# Editing an antibody Fv against a DNA repair methyltransferase

The target, methylated-DNA--protein-cysteine methyltransferase from unclassified Planctomycetota: MSPGKPREKSAPELLQDIRVQRVLATVDSIPRGRVASYGQVAEEAGLPRAARFVGSTLRRFVNHSGVPWHRVLGSDGTIRVAGGTARDQAQLLRAEGVAVKNGRVRLEDCGWDPED

The starting antibody Fv: VH: QVQLVQSGAEVKKPGASVKVSCKASGYTFETYKMHWVRQAPGQGLEWMGTIWPVPGKTNYAQKFQGRVSMTRDTSTSTVYMELSSLRYEDTAVYYCARNEIYETSSGGFIISTSLFYWGQGTLVTVSS VL: QSVLTQPASVSGSPGQSITISCTGTSSDIGDYVSVSWYQQHPGKAPKLMIYEDSKRPSGVSSRFSGSKSGNTASLTISGLQAEDEADYYCFSGSYGRNYVFGGGTKLTVL

Backbone model:
């Protein structure tokens, strides 16, 4: 109903791209305290070799966005974003019990198993 | 204009299953997540899970893992929630609810974690 | 399993202001998490009153305001009216599978 809408401009067109929908649904499935690589997200989304597309998609979402972008890392466990966003990502991961050391997470300790 | 219309009340015996439907209209069905929330009589609201209509990916609250199945039919713009191995404590009103998606003043995007639109609720009664 | 703590009940007289608190952990309510508030009259579906801690959807009275400080979110209702008598729930949108409601607060208008 028209009452009850947010104050902000509606932006549904972003999510009419099926590739974006697949990436977001995949990332949203990563549980608290687990992490995945950009490449793993691409594969789970049915977009093989599209790790860069995953990264570019997630950069469009801000903190508080309802998308756990912070659970996605480089394949070597590194935080790939820069500056204050890197600090935010590390803080969010640590709040979930994920150890972050020198901008790196040990994927063998907390890597996402999609079957879980 | 957004409407979520749920199926009618159900009475089930312990051990049975129930499948509640939620038919969406007034928006592009594929674009938004759907949540399921229940409320036992005299009790609070309890989040059960979500479904992304494309590709049909689901996320369930740990409490319901193994007993709940959420599905959708994009051709009828309908989501379904099925709860199996019913117990007396599963007696509740079950709601579907939809989020919103919007752009911030700085140009970023938010898939809201808030539940902007609600179905009318479906009472499921589990009794012998 | 995380639970947001709300007072079980609060009361006020017509024209007064009241505040309902919602307290959780930093992962439930902290700086990176959005809190929303819902009003529910008996027999009705919940209605969104506040999103993103302090924002009102269109059509919601300016008598309703939200705030968040530390690990506590607050809903304030000014100029209490009889129709404000309802149950109120906070809700935390913790990323992914981590959505949680508060226990609910019954508001009585005396």
């Amino acid at each position: 109903m028209s009452p009850g809408k947010p104050r902000e401009k509606s932006a549904p067109e972003l999510l009419q791209d099926i590739r974006v929908q697949r990436v977001l649904a995949t990332v949203d499935s990563i549980p608290r305290g687990r992490v995945a690589s950009y490449g793993q997200v691409a594969e789970e989304a049915g977009l093989p070799r599209a790790a860069r597309f995953v990264g570019s998609t997630l950069r469009r979402f801000v903190n508080h966005s309802g998308v756990p972008w912070h659970r996605v890392l480089g394949s070597d466990g590194t935080i790939r974003v820069a500056g204050g966003t890197a600090r935010d990502q590390a803080q969010l991961l640590r709040a979930e019990g994920v150890a972050v050391k020198n901008g790196r997470v040990r994927l063998e300790d907390c890597g996402w198993d999609p079957e879980d | 204009q957004v409407q979520l219309v749920q199926s009618g009340a159900e009475v089930k015996k312990p051990g049975a299953s129930v499948k509640v439907s939620c038919k969406a209209s007034g928006y592009t069905f594929e674009t938004y997540k759907m949540h399921w929330v229940r409320q036992a009589p005299g009790q609070g609201l309890e989040w059960m899970g979500t479904i992304w209509p494309v590709p049909g990916k689901t996320n369930y609250a740990q409490k319901f893992q193994g007993r709940v199945s959420m599905t959708r039919d994009t051709s009828t713009s309908t989501v379904y929630m099925e709860l199996s191995s019913l117990r007396y404590e599963d007696t509740a009103v079950y709601y579907c609810a939809r989020n919103e998606i919007y752009e911030t003043s700085s140009g970023g995007f938010i898939i809201s974690t808030s539940l902007f639109y609600w179905g009318q609720g479906t009472l499921v009664t589990v009794s012998s | 399993q995380s639970v947001l703590t709300q007072p079980a009940s609060v009361s006020g007289s017509p024209g007064q202001s009241i505040t309902i608190s919602c307290t959780g952990t930093s992962s439930d309510i902290g700086d990176y998490v959005s809190v929303s508030w819902y009003q529910q009259h008996p027999g009705k579906a919940p209605k969104l009153m506040i999103y993103e801690d302090s924002k009102r959807p269109s059509g919601v009275s300016s008598r309703f305001s939200g705030s968040k400080s530390g690990n506590t979110a607050s809903l304030t209702i000014s100029g209490l009216q009889a129709e404000d008598e309802a149950d109120y729930y906070c809700f935390s949108g913790s990323y992914g599978r981590n959505y949680v409601f508060g226990g609910g607060t019954k508001l009585t208008v005396l």

In the starting complex, heavy CDR-H2 lay against the target helix carrying I18, Q21, A25 and D28. Heavy CDR-H3 reached the target's N-terminal stretch and the region from R60 to V67, while light CDR-L1 and CDR-L3 covered target N63 to H70 and the helical residues D88, Q91 and L92.

Every structure and outcome here was computed, and none was measured. Antibody residues are marked heavy or light and numbered sequentially along each chain.

1. Light N98Y raised computed binding. Light N98, in CDR-L3, had only grazed target R32, whereas the tyrosine lay against target P31 and R32 and hydrogen-bonded to the R32 backbone. Light S94 also gained a hydrogen bond to that arginine. A ring with a polar tip probably suited this loop, where proline and the arginine stalk offered surface to cover. This variant became the running best.

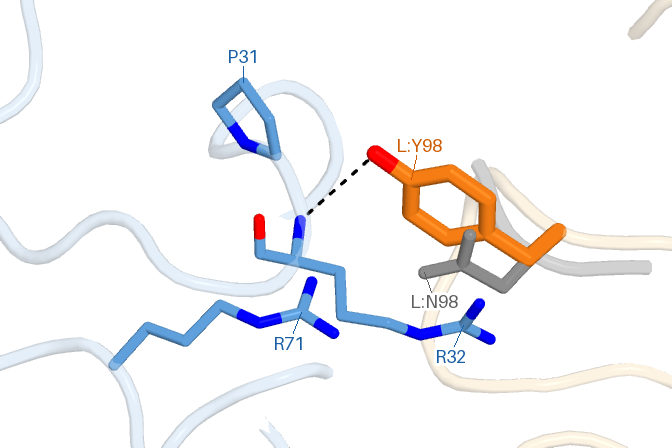
Light N98Y near target P31, R32 and R71, with the old side chain in gray, the new one in orange and target residues in blue. Throughout, dashed lines are the polar contacts of just the one model drawn; some don't hold up in repeat predictions, and the text doesn't count them.

2. With light G96N and light Y98R, the Fv was predicted to bind far worse. Light N96 reached target R32 but lost the glycine's backbone hydrogen bond to target G66. Light R98 exchanged the tyrosine's contacts for a salt bridge and a hydrogen bond with target D28, while sitting near the positive target R71. Repulsion or the lost contacts could have been responsible, and the two edits could not be judged separately.

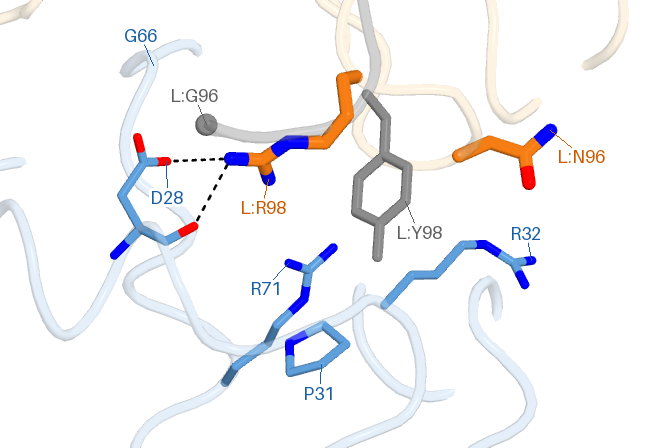
Light G96N and Y98R with target D28, P31, R32, G66 and R71.

3. Heavy T31F left computed binding about the same. In CDR-H1, the threonine had rested on target L15, and the phenylalanine extended to target P12 and Q16 as well. Covering more surface here brought no evident benefit, and the edit was not kept.

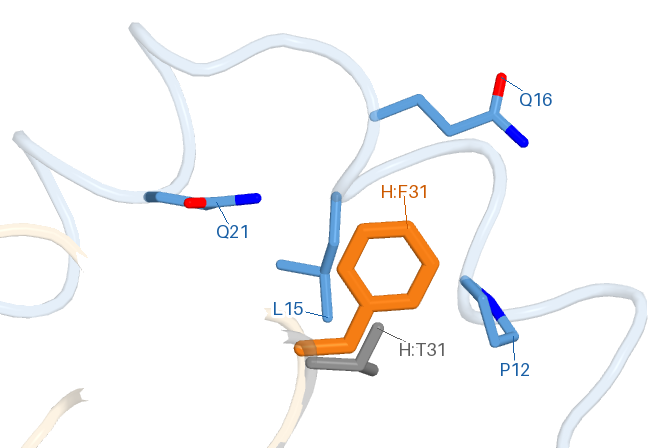
Heavy T31F with target P12, L15, Q16 and Q21.

4. Light G96R was expected to make a much weaker binder. The backbone hydrogen bond to target G66 disappeared, and the arginine merely brushed target R32. The pose shifted, with light Y95 leaving target V67 and P68. Since this edit came alone, it suggested that CDR-L3 depended on glycine's small size or backbone freedom to sit against the target.

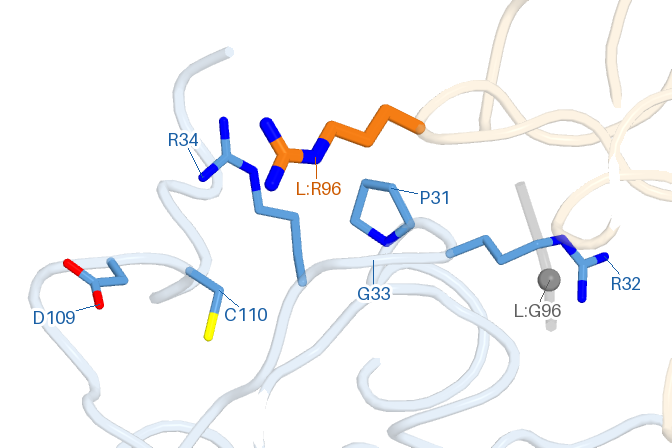
Light G96R near target P31, R32, G33 and R34, with the old binder laid onto the new pose.

5. Heavy E30D made no real difference to predicted binding. Both acidic residues at this CDR-H1 position only skimmed target Q21, so shortening the side chain probably had little to disturb. The running best kept its glutamate.

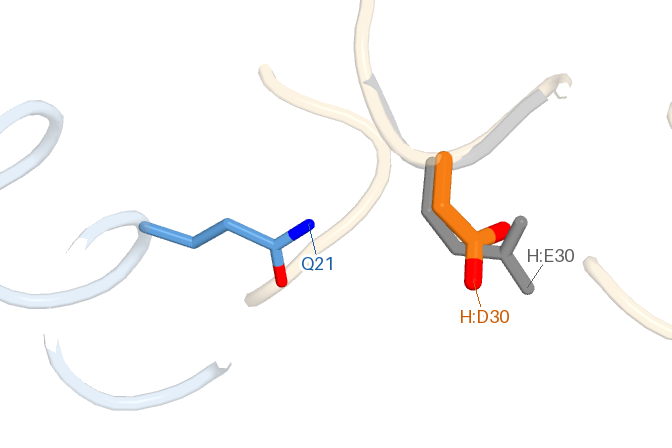
Heavy E30D beside target Q21.

6. After heavy V54F, computed binding went down. The phenylalanine in CDR-H2 touched target I18 and Q21, just as the valine had, while across the interface light G96 lost its backbone hydrogen bond to target G66. The bulky ring found no new partner and may have altered how the Fv was seated.

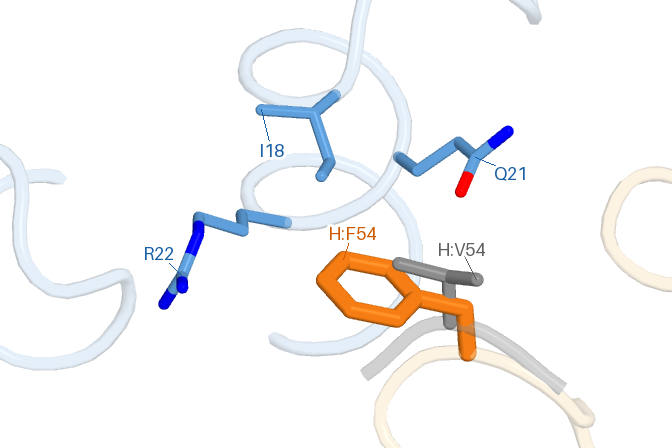
Heavy V54F with target I18, Q21 and R22.

7. The variant with heavy F109I and light S94V was predicted to bind worse. Heavy I109, in CDR-H3, retained the phenylalanine's contacts with target A11, R60 and F61 but lost S10. Light V94, lacking a hydroxyl, gave up the serine's hydrogen bond to target R32. Its CDR-L3 neighbours loosened too, as light Y95 lost target R71 and L92 and light G96 lost target G66. Either edit could have caused the decline.

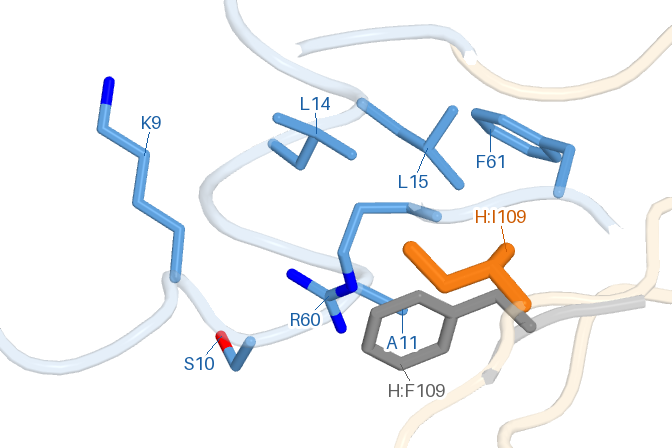
Heavy F109I with target S10, A11, L14, R60 and F61.

8. Heavy I111D with light Y32R sent computed binding sharply down. Heavy I111, in CDR-H3, had nestled against target F61 and V67, and light Y32, in CDR-L1, had touched target Q91 and L92, with a hydrogen bond to Q91. The variant could not be placed reliably on the target, so its contacts were unknown. Putting charges beside hydrophobic residues was a plausible cause, though neither edit was tested alone.

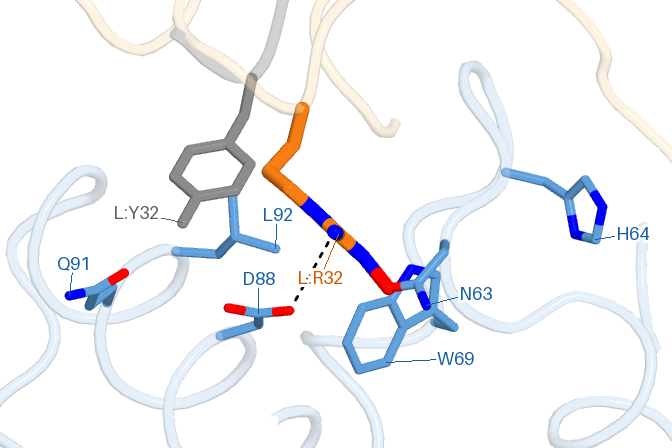
Light Y32R with target N63, H64, D88, Q91 and L92.

9. Heavy V54L with light D31L was expected to give a stronger binder. Heavy L54 kept target I18 and Q21, added Q16, and hydrogen-bonded to Q21 through its backbone. In CDR-L1, light D31 had scarcely reached target H64, whereas the leucine lay against target D88, Q91 and L92. The pose shifted, bringing heavy W52 and P55 onto target Q21. Broader packing at either site might have explained the gain, and both edits passed into the running best.

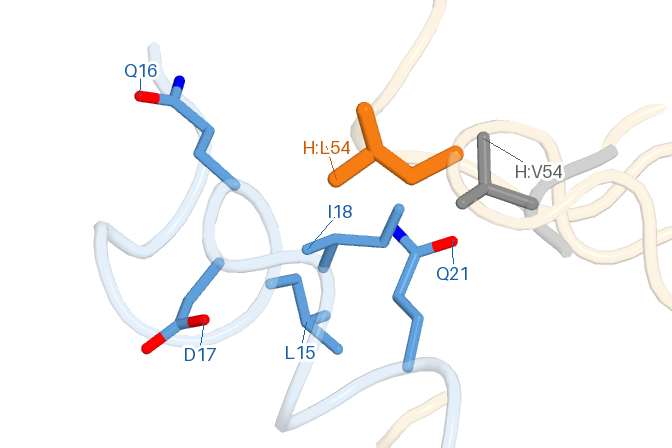
Heavy V54L with target L15, Q16, D17, I18 and Q21.

10. Light G96Y and light Y98T together lowered computed binding. Light Y96 lost the backbone hydrogen bond to target G66 and made only glancing contact with target R71. Light T98 held no lasting contact where the tyrosine had covered target P31 and R32. A ring elsewhere in CDR-L3 apparently could not make up for these losses.

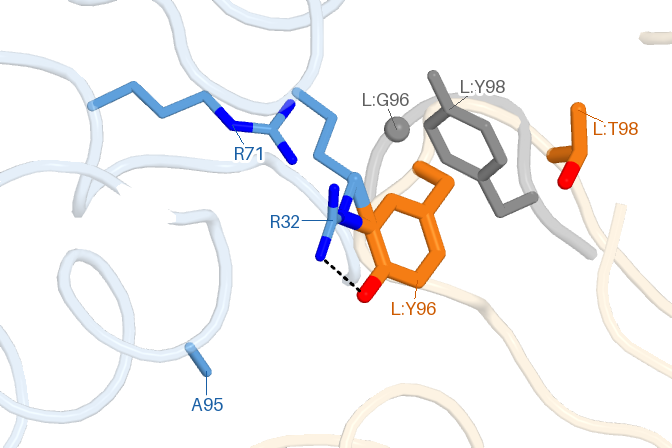
Light G96Y and Y98T near target R32, R71 and A95, with the old binder laid onto the new pose.

11. The heavy I110T variant was predicted to bind about as well as the running best. Isoleucine and threonine both leaned on target H64, suggesting that this CDR-H3 position could accept a smaller, more polar branched residue. The edit was not carried forward.

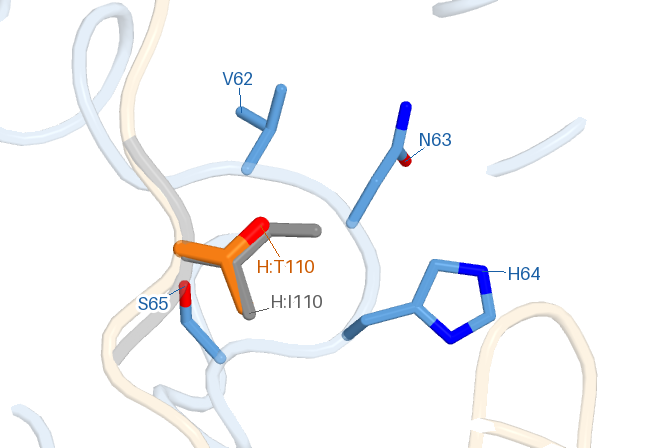
Heavy I110T with target V62, N63, H64 and S65.

12. With light P57V, computed binding stayed roughly level. Neither residue at this CDR-L2 position made a persistent contact with the target, which probably explained the indifference. Proline was retained.

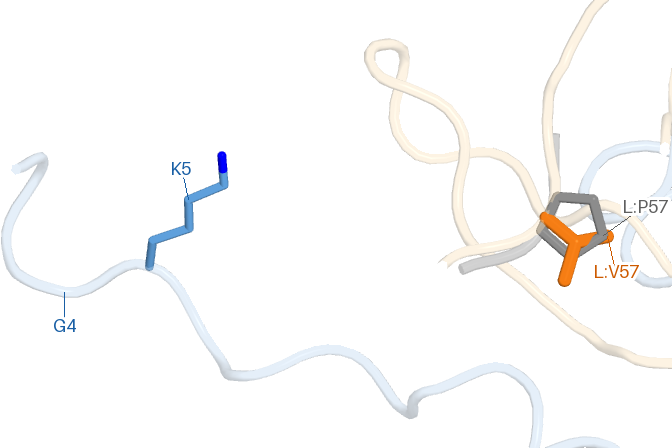
Light P57V near target G4 and K5.

13. Heavy G108W and light R97H yielded what was expected to be a weaker binder. In CDR-H3, heavy G108 had hardly met target R60, and the tryptophan settled on target V62. In CDR-L3, light R97 had faint contacts with target D28, S29 and P31, of which histidine kept only D28. Elsewhere, light S27 lost target R32 and light E52 lost target H64. These losses may have outweighed the new packing, but they could not be assigned to one edit.

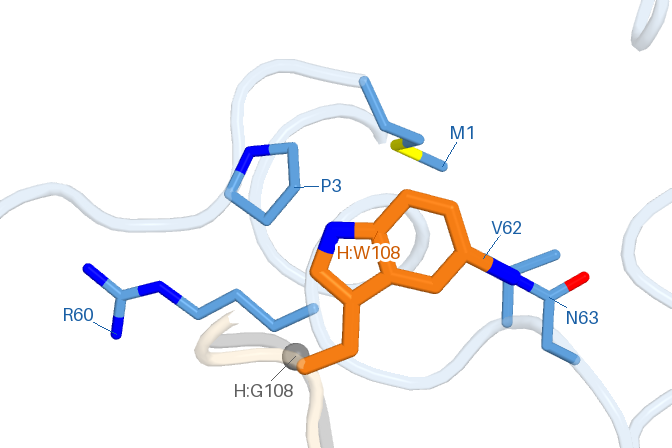
Heavy G108W with target P3, R60, V62 and N63.

14. Heavy L54N was predicted to worsen binding. The asparagine still touched target I18 and Q21 and hydrogen-bonded to Q21, but no longer reached Q16. Heavy W52 and P55 also came off target Q21, and new hydrogen bonds elsewhere did not compensate. Taken with heavy V54F, this suggested a preference for a medium-sized aliphatic side chain over a polar or aromatic one.

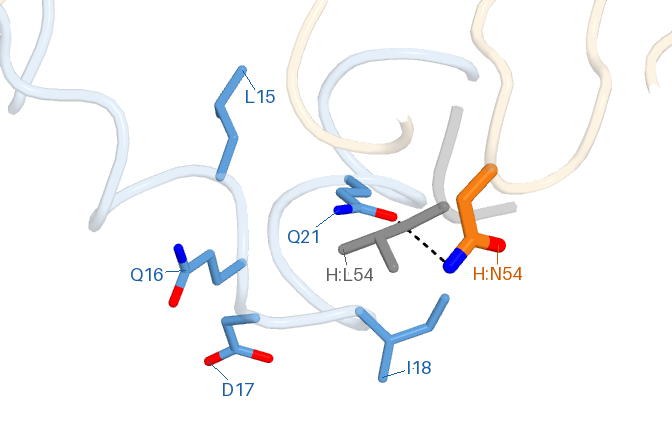
Heavy L54N with target L15, Q16, D17, I18 and Q21.

15. When heavy P55N was paired with heavy T104M, computed binding fell steeply. Heavy P55, in CDR-H2, had rested on target Q21, and the asparagine met target A25 instead. Heavy position 104, in CDR-H3, had no stable contact before or after. The pose moved, and heavy W52 lost both its contact with target Q21 and its hydrogen bond to target D28. Proline's rigidity may have held CDR-H2 in shape, although an indirect effect of the methionine remained possible.

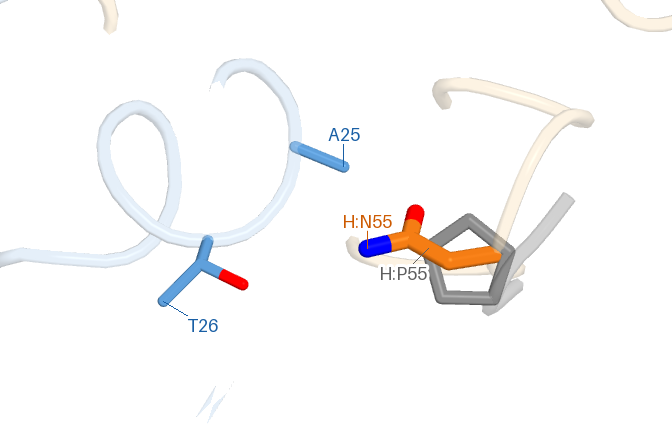
Heavy P55N near target A25 and T26, with the old binder laid onto the new pose.

16. Heavy E100N left predicted binding essentially unchanged. The CDR-H3 glutamate had touched target P6, while the asparagine found no regular partner. That contact with the target's N-terminal loop seemed to contribute little, and the running best stayed as it was.

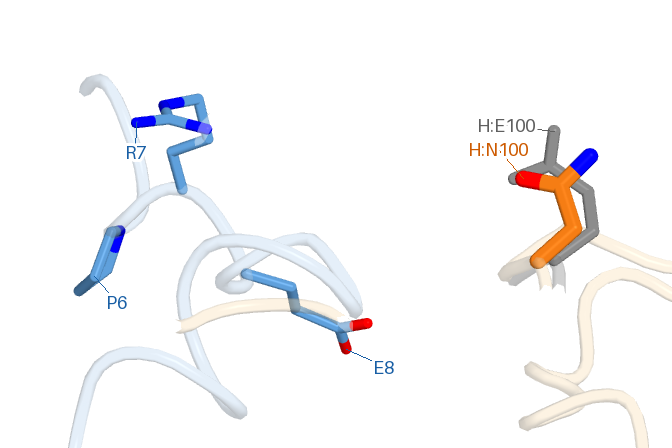
Heavy E100N with target P6, R7 and E8.

17. With heavy Y102F and light L31D, the Fv was expected to bind about equally well. Neither aromatic residue at heavy 102, in CDR-H3, engaged the target consistently. Restoring light D31 traded packing against target D88, Q91 and L92 for a faint touch on target H64, while heavy T31 regained target L15 and heavy I110 regained target S65. This hinted that heavy V54L had mattered more in variant 9, though the accompanying heavy Y102F left that uncertain. Neither edit was kept.

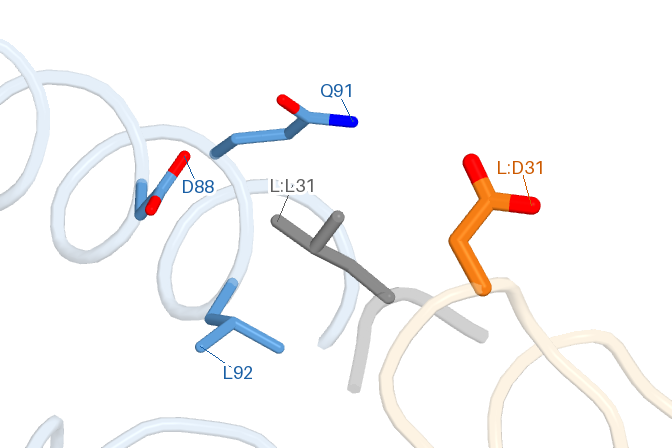
Light L31D with target D88, Q91 and L92.

The best design overall was variant 9, which carried light N98Y, heavy V54L and light D31L and was predicted to bind far better than the starting Fv.

Its sequence: VH: QVQLVQSGAEVKKPGASVKVSCKASGYTFETYKMHWVRQAPGQGLEWMGTIWPLPGKTNYAQKFQGRVSMTRDTSTSTVYMELSSLRYEDTAVYYCARNEIYETSSGGFIISTSLFYWGQGTLVTVSS VL: QSVLTQPASVSGSPGQSITISCTGTSSDIGLYVSVSWYQQHPGKAPKLMIYEDSKRPSGVSSRFSGSKSGNTASLTISGLQAEDEADYYCFSGSYGRYYVFGGGTKLTVL

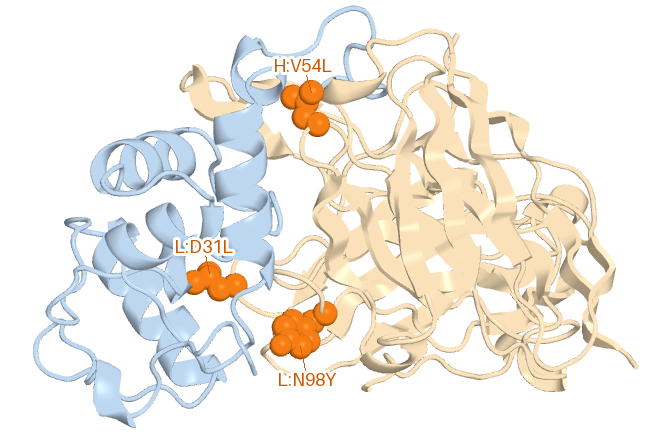
The whole final complex, with the target in pale blue, the binder in pale orange and the side chains that differ from the start as orange spheres.

Against this target, the predictions favored a light CDR-L3 with tyrosine at 98 to cover target P31 and R32, and glycine at 96 to bond with the backbone of target G66. In heavy CDR-H2 they favored a medium aliphatic residue such as leucine at 54, against target Q16, I18 and Q21. Paired edits gave more tentative support for keeping rigid heavy P55, hydrophobic heavy F109 and I111, aromatic light Y32 and the hydroxyl of light S94. Heavy K33 and W52 at target D28, and light Y95 along target G66 to H70, also carried the modelled interface but were never varied.

Predicted binding was largely indifferent to the substitutions tried at heavy 30, 31, 100, 102 and 110 and at light 31 and 57. The predictions argued against a bulky side chain at light 96, against an aromatic or polar one at heavy 54, and against placing charges together at heavy 111 and light 32, next to the target's hydrophobic residues.